Side-chain variants of a minibinder against a YbjN domain protein

This site on a YbjN domain-containing protein from Alphaproteobacteria posed a problem of mixed chemistry. Its helices exposed leucine, isoleucine and phenylalanine among serines and basic residues, and an adjoining loop presented a tryptophan. A binder had to accommodate greasy and polar groups side by side.

Target sequence: MDFFSQNKIVSYANPIDCIEDHIYKFDVEPLRYTADHLGLKFNGSWSKYEIAIVWNETNKIINFSACYDFKNKIKITKEIYSLISSINEKINLGYFHYCSRHETIFFKYQVSTKGLNYMTLEQIEDFLSVVIKEFDRFFPIFLISFSKKNDEKFILRNSMLDRYGLA

Starting minibinder, 72 residues: SKVDLPFFSKEDQEAILKYLLIARDTSNSFEKRQEGFYKAIAVFVNSGGDPTIKQLEEIGEAFMKIVKEPQN

In silico complex, binder last:
Amino acid sequence: MDFFSQNKIVSYANPIDCIEDHIYKFDVEPLRYTADHLGLKFNGSWSKYEIAIVWNETNKIINFSACYDFKNKIKITKEIYSLISSINEKINLGYFHYCSRHETIFFKYQVSTKGLNYMTLEQIEDFLSVVIKEFDRFFPIFLISFSKKNDEKFILRNSMLDRYGLA
Amino acid sequence: SKVDLPFFSKEDQEAILKYLLIARDTSNSFEKRQEGFYKAIAVFVNSGGDPTIKQLEEIGEAFMKIVKEPQN
């Protein structure tokens, strides 16, 4: 086994560089904000989203995150925490959480690279597919719940048409 | 029929389907498709009832299934 050849392959000092080099095969629009921060914009079924990929060199952790834009701040309730818990039981990678600072729902996934300085192509594909799929899958459930449990009918008023009128 | 939604009148179910078909139709602009989807949600929100978390998940998955599936 050629151990030193594998070390040259893992010579990416910044795993964001590795991800950026391989992202062209995904239907996303990349934007490098800093050496440690890559944004990936994509069109979901319901909204335009951005995945933020942030490298923490000190802890050797890559953070994948995305947040919903419900166009209004979401007031957290006990029922919404219960919904988040229920949804998290149904997914294998990552988790949803309420962020009080942004007053919305985030999806997060974190990968330790301790021992390695990169992700494999298969890992990159899997993580992106998971974030894109699960984020888009659960948007309607969160939106319905916020509108029903939070009295968030004003979100639906911002859809610009009378519910029963002809446009 | 295509959506098993336990709290809907026939009229509400027909309205939801109409709006979801607008959201599914890729010949519509993204904004119009998004508007169709939000209008389907508005019908559900205004239909009354107090669905459980499990029912909310089932309804959301049913909406996704209709919008994401090719129409025969």

The binder met the site mainly through its second and third helices. Each round made one change to the parent, the best binder up to that point, and was judged against it. All structures and outcomes were computed, and none was tested by experiment.

Round 1 made the change E57F in helix 3, where the glutamate had hydrogen-bonded to target Ser86 and formed a salt bridge with Lys90. Computed binding went up sharply, and the variant became the parent. The phenylalanine lay against target Ser86, Ile87, Lys90 and Ile141. Covering the two isoleucines and the aliphatic stem of the lysine was probably worth more than the polar bonds it displaced.

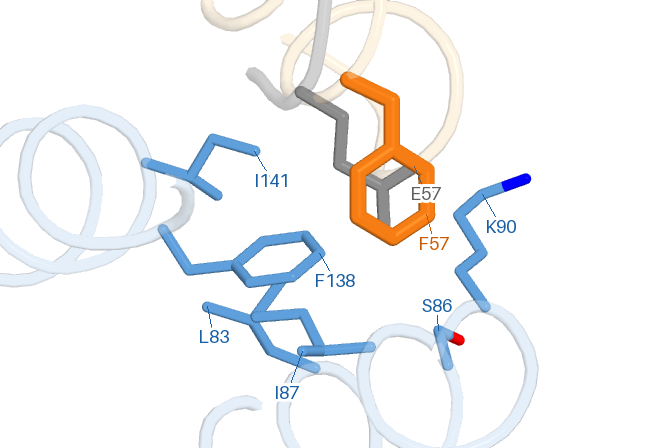
E57F, with the old side chain in gray, the new one in orange and target residues, including Ser86, Ile87, Lys90 and Ile141, in blue. Throughout, dashed lines are the polar contacts of just the one model drawn; a bond that most other predictions lack is treated as absent in the text.

Round 2 tried A42S in helix 2, at an alanine that only grazed target Ile155. The change was predicted to be tolerated, with no gain, and the parent stayed. Serine made similarly marginal contact with target Leu156, suggesting that a small residue here contributed little either way.

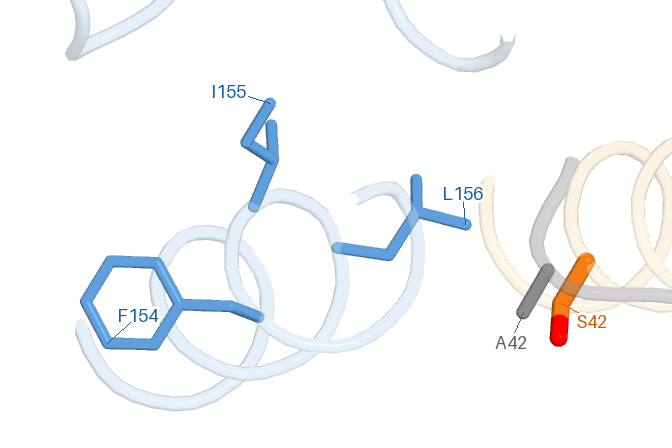
A42S beside target Phe154, Ile155 and Leu156.

In round 3, F30L replaced a helix 2 ring that rested on target Asn43, Ser47 and Lys48. The variant ranked far lower. Leucine found no lasting contact, and small gains elsewhere did not compensate. Although hydrophobic, it presumably lacked the reach and flat face needed to lie along this stretch of strand and loop.

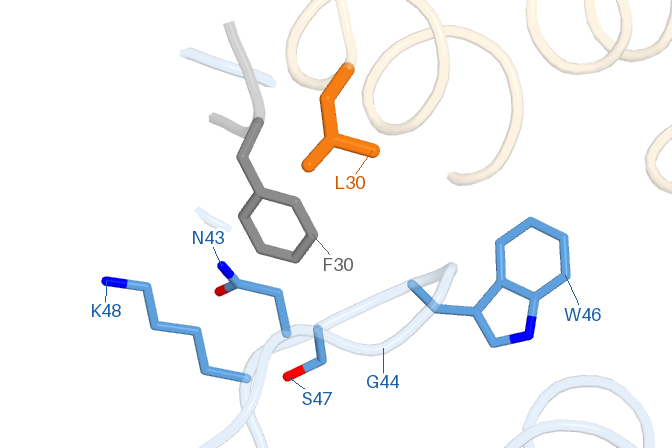
F30L with target Asn43, Ser47 and Lys48.

Round 4, F57Y, added a hydroxyl to the binder ring that sat against target Ser86, Ile87, Lys90 and Ile141. Computed binding went down steeply. Tyrosine kept those neighbours and even hydrogen-bonded to the backbone of target Ser86 and Ile87, so the contacts alone did not explain the loss. Possibly the new bonds failed to repay the cost of stripping water from the hydroxyl and fitting it into a tight space.

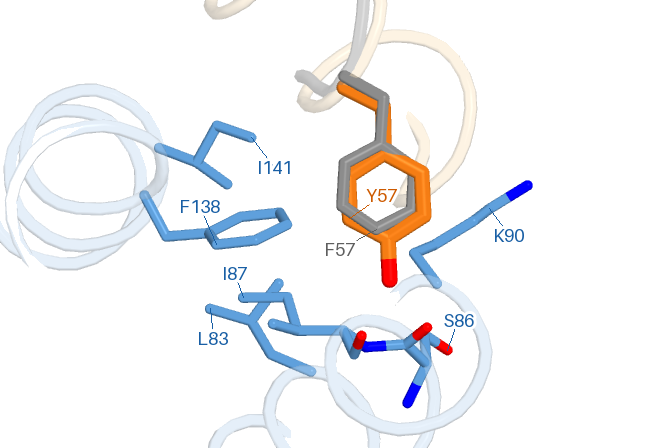
F57Y among target Ser86, Ile87, Lys90 and Ile141.

Round 5 introduced I41R in helix 2, where isoleucine touched target Leu143 and Ile144. This was predicted to be severely damaging. Arginine reached target Phe154, formed a salt bridge with Asp151 and bonded to the backbone of Leu143, but it left Ile144, and the binder's backbone hydrogen bonds to target Lys148 disappeared. A long, charged side chain seemed a poor exchange for compact nonpolar packing.

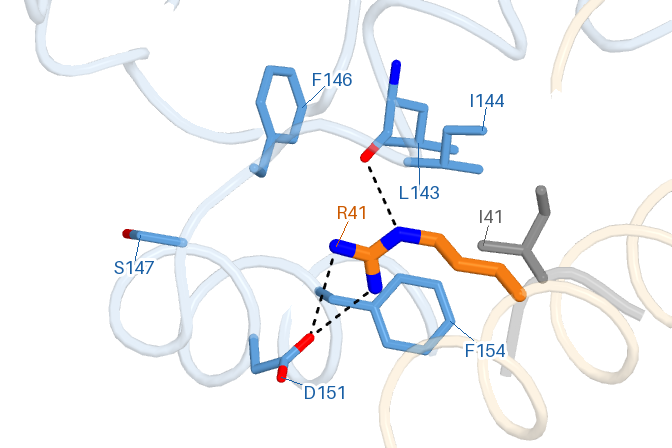
I41R with target Leu143, Ile144, Asp151 and Phe154.

In round 6, F37L altered the helix 2 phenylalanine that spanned target Trp46, Phe139, Pro140 and Leu143. The variant ranked worse. Leucine held on to Trp46 and Phe139 but lost Pro140 and Leu143, apparently being too small to bridge fully from the target's loop to its helix.

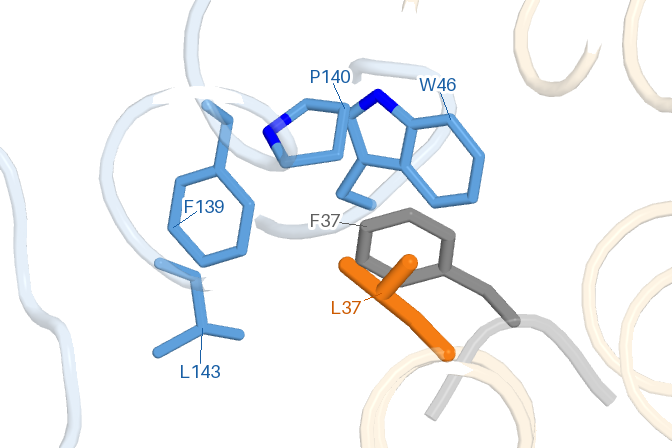
F37L facing target Trp46, Phe139, Pro140 and Leu143.

Round 7, F30S, returned to the binder ring lying on target Asn43, Ser47 and Lys48. It was predicted to diminish binding greatly. Like leucine, serine made no stable contact. That a greasy and a polar replacement both fared so badly pointed to the missing ring as the cause.

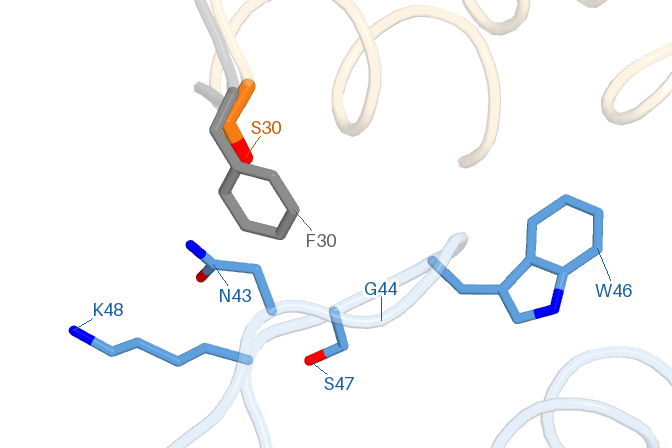
F30S near target Asn43, Ser47 and Lys48.

Round 8 tested F57W, enlarging the ring that contacted target Ser86, Ile87, Lys90 and Ile141. The design ranked far worse. Tryptophan picked up target Phe138 and lost Ser86, as though the indole had to sit differently. Together with tyrosine, it suggested a space suited to a plain phenyl ring, with little allowance for extra bulk or polarity.

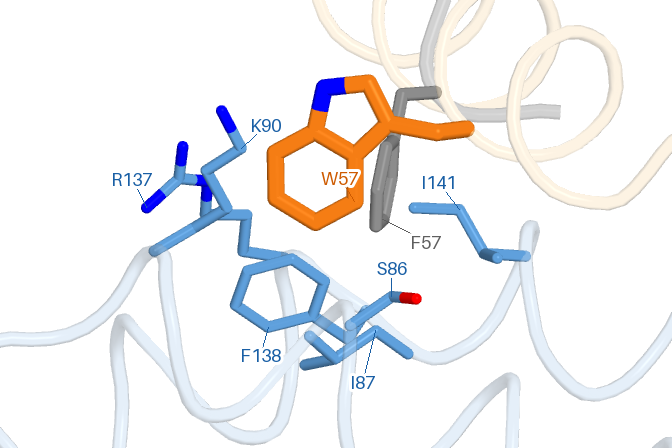
F57W among target Ile87, Lys90, Phe138 and Ile141.

In round 9, L56W replaced a helix 3 leucine that leaned on target Ile144. Computed binding fell a long way. The complex could not be modelled with confidence, so there were no new contacts to interpret, though the indole may simply have been too large for the gap between the proteins.

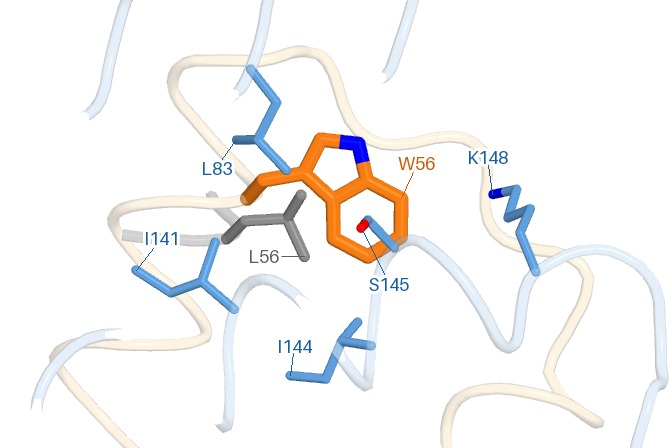
L56W with target Leu83, Ile141 and Ile144.

Round 10 made A42K at the alanine that brushed target Ile155. The variant ranked lower. Lysine found no consistent partner, and binder Phe44 lost touch with target Lys148. Since serine had been tolerated, length or positive charge was the likelier difficulty, but the contacts gave little evidence.

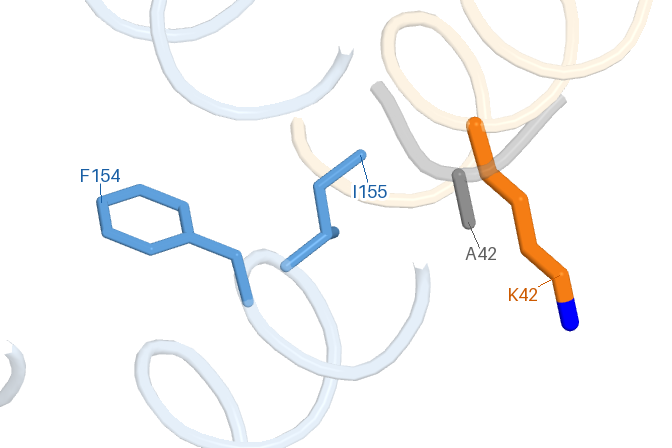
A42K beside target Phe154 and Ile155.

Round 11, E35D, shortened a helix 2 glutamate that scarcely reached target Tyr164. Computed binding was essentially unchanged, and the parent still carried only E57F. Aspartate settled against Tyr164, and binder Glu31 gained a salt bridge to target Lys48, contacts perhaps too peripheral to matter.

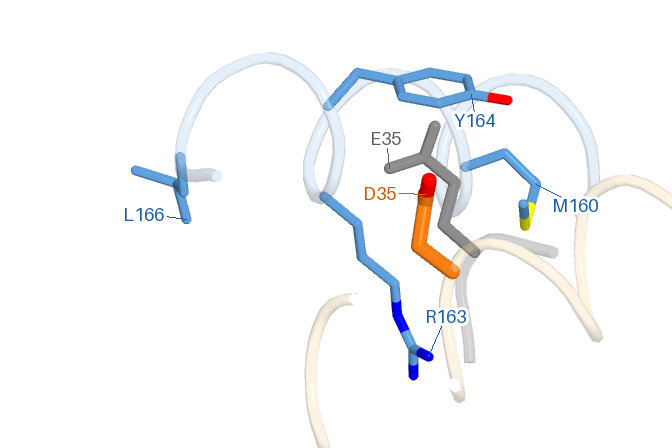
E35D near target Met160, Arg163 and Tyr164.

In round 12, Y38F removed the hydroxyl from a helix 2 tyrosine in contact with target Leu143 and Met160. The change was predicted to be damaging. Phenylalanine touched target Phe139, Leu143, Ile155, Asn158 and Ser159, while binder Phe63 came away from target Trp46. The ring's broader contacts did not account for the result, although the hydroxyl may have suited this partly polar border.

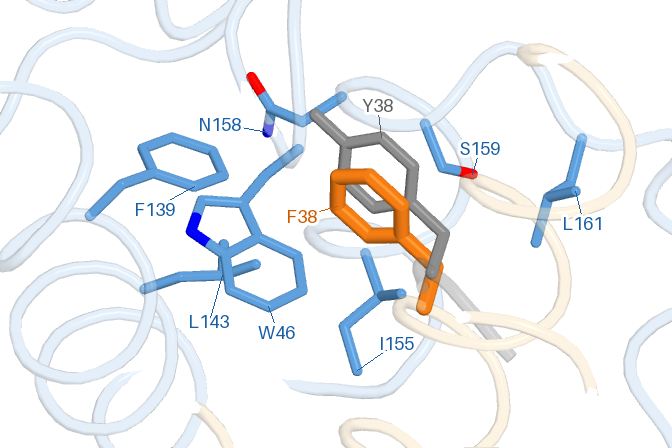
Y38F with target Phe139, Leu143, Ile155, Asn158 and Ser159.

Round 13 placed G49V in the loop between helices 2 and 3, where the glycine backbone hydrogen-bonded to target Lys148. The variant ranked higher and became the parent. Valine had no persistent target contact, and the only addition was binder Phe63 meeting target Pro140. The benefit was presumably indirect, perhaps from a less flexible loop positioning the helices.

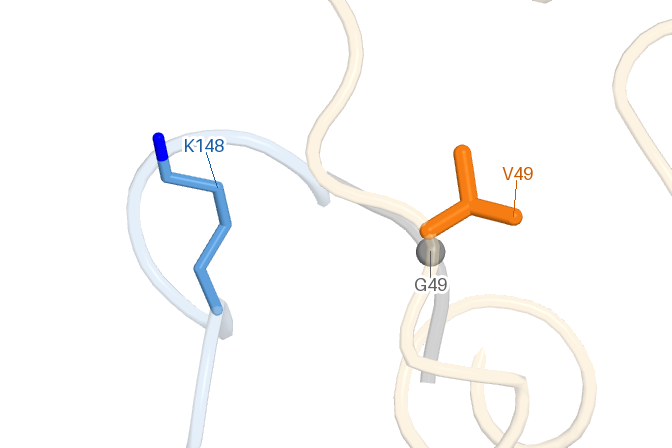
G49V and target Lys148.

Round 14 tried L56F at the leucine resting on target Ile144. Computed binding dropped heavily. The ring touched target Ile144 and Ser145, and binder Lys68 gained a salt bridge to target Asp136, but binder Phe63 lost both target Trp46 and Pro140. As with tryptophan, excess bulk was the likely fault, here perhaps levering helix 3 out of place.

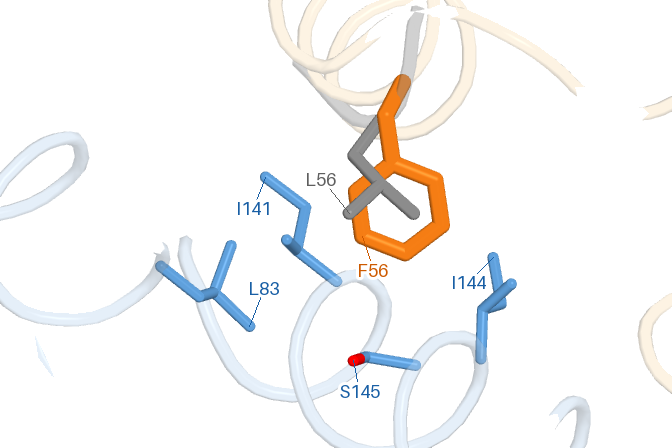
L56F against target Leu83, Ile141, Ile144 and Ser145.

In round 15, I41M exchanged the isoleucine on target Leu143 and Ile144 for an unbranched chain. The design ranked worse. Methionine kept both neighbours and added target Pro140 and Ile155, yet binder Phe63 again parted from target Trp46 and Pro140. Both methionine and arginine were longer and more flexible than isoleucine, which suggested that compact shape mattered here.

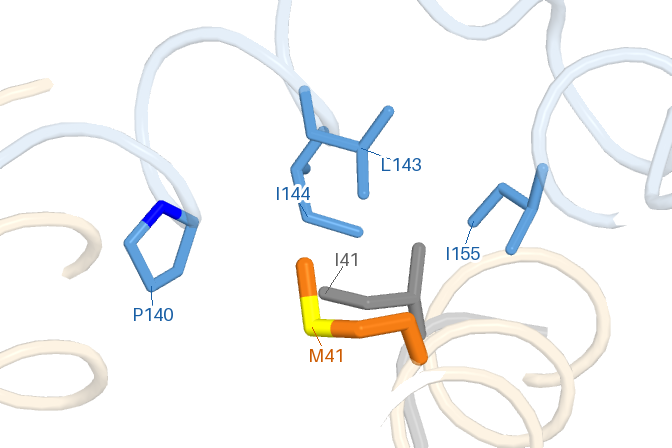
I41M with target Pro140, Leu143, Ile144 and Ile155.

Round 16, F37A, removed the ring that covered target Trp46, Phe139, Pro140 and Leu143. Computed binding went down. Alanine retained only Trp46, which binder Leu20 now also touched. As with leucine at this position, the probable cost was poorer coverage of the target helix.

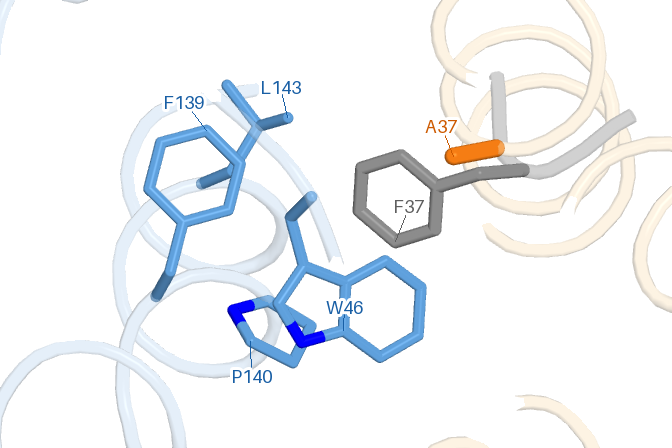
F37A facing target Trp46, Phe139, Pro140 and Leu143.

Round 17 made E35L at a glutamate that had no regular target contact in this parent. The variant ranked about level and was not kept. Leucine did not engage the target either, consistent with a position outside the core of the interface.

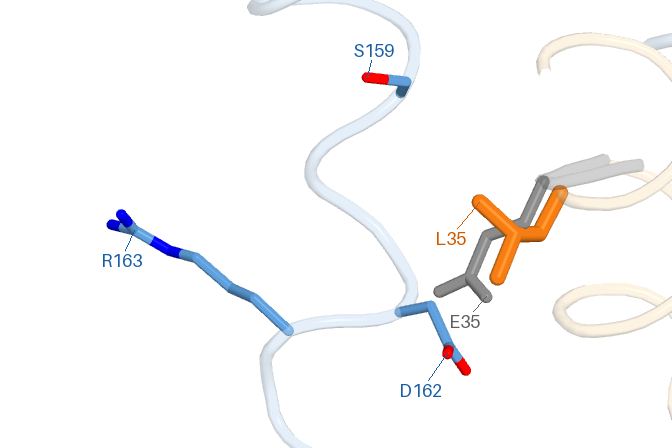
E35L near target Ser159, Asp162 and Arg163.

In round 18, F44V trimmed a helix 2 phenylalanine that lay against target Ile144. The change was predicted to boost binding and was carried into the parent. Valine preserved the Ile144 contact, and binder Ile41 now reached target Pro140. The ring may have been more than the position needed, with the smaller residue letting the helix seat more closely.

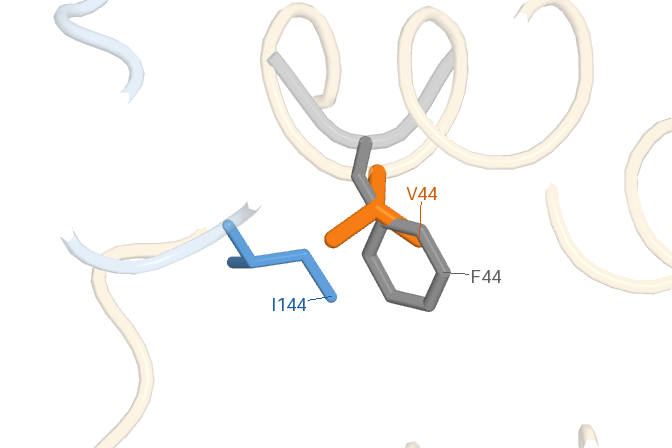
F44V beside target Ile144.

Round 19 applied E35L to the new parent, whose glutamate still had no settled partner on the target. Computed binding held steady, and the parent was retained. This time leucine touched target Leu161, while binder Gln34 lost its hydrogen bond to the backbone of target Trp46. These may have offset each other, or both may have counted for little.

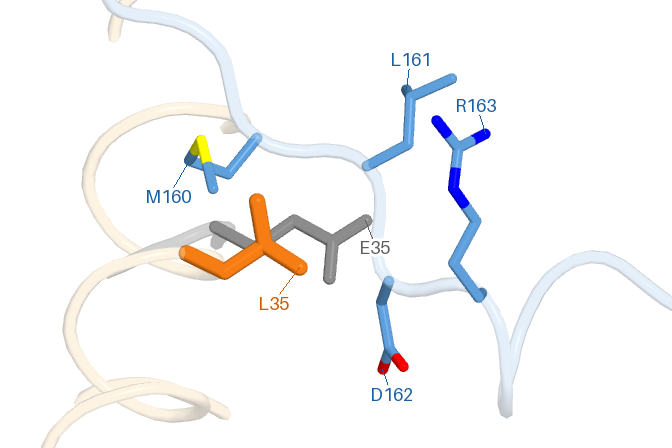
E35L with target Met160, Leu161, Asp162 and Arg163.

The best design of the series combined E57F, G49V and F44V. It ranked far better than the start, and its interface was predicted with confidence.

Final sequence: SKVDLPFFSKEDQEAILKYLLIARDTSNSFEKRQEGFYKAIAVVVNSGVDPTIKQLFEIGEAFMKIVKEPQN

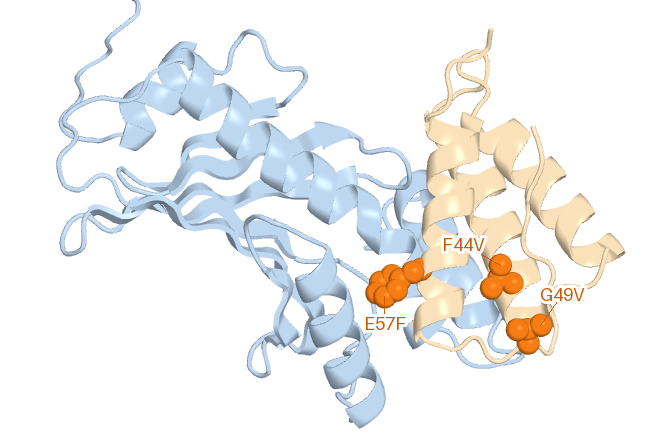
The whole final complex, with the target in pale blue, the binder in pale orange and the side chains that differ from the start as orange spheres.

Overall, the predictions favored a largely nonpolar binder face with side chains closely matched to the space available. On helix 2, that meant phenylalanine at 30 to lie on target Asn43, Ser47 and Lys48, and phenylalanine at 37 to bridge target Trp46 and the helix bearing Pro140 and Leu143. Tyrosine was preferred at binder position 38, and compact branched residues, isoleucine at 41 and valine at 44, around target Ile144. Valine ranked above glycine at position 49 in the binder's loop.

On helix 3, the predictions favored leucine at 56 and an unsubstituted phenyl ring at 57, the latter against target Ile87, Lys90, Phe138 and Ile141. Binder Phe63, Met64 and Val67 gathered around target Trp46, binder Val45 and Ile53 added packing, and binder Gln34 and Lys68 supplied hydrogen bonds, though none of these was varied. Binder position 35 was indifferent to the replacements tried. The changes to avoid, as modelled, were removing the rings at 30 and 37 or the hydroxyl at 38, placing long flexible side chains at 41 or lysine at 42, putting an aromatic at 56, and going beyond phenylalanine in size at 57.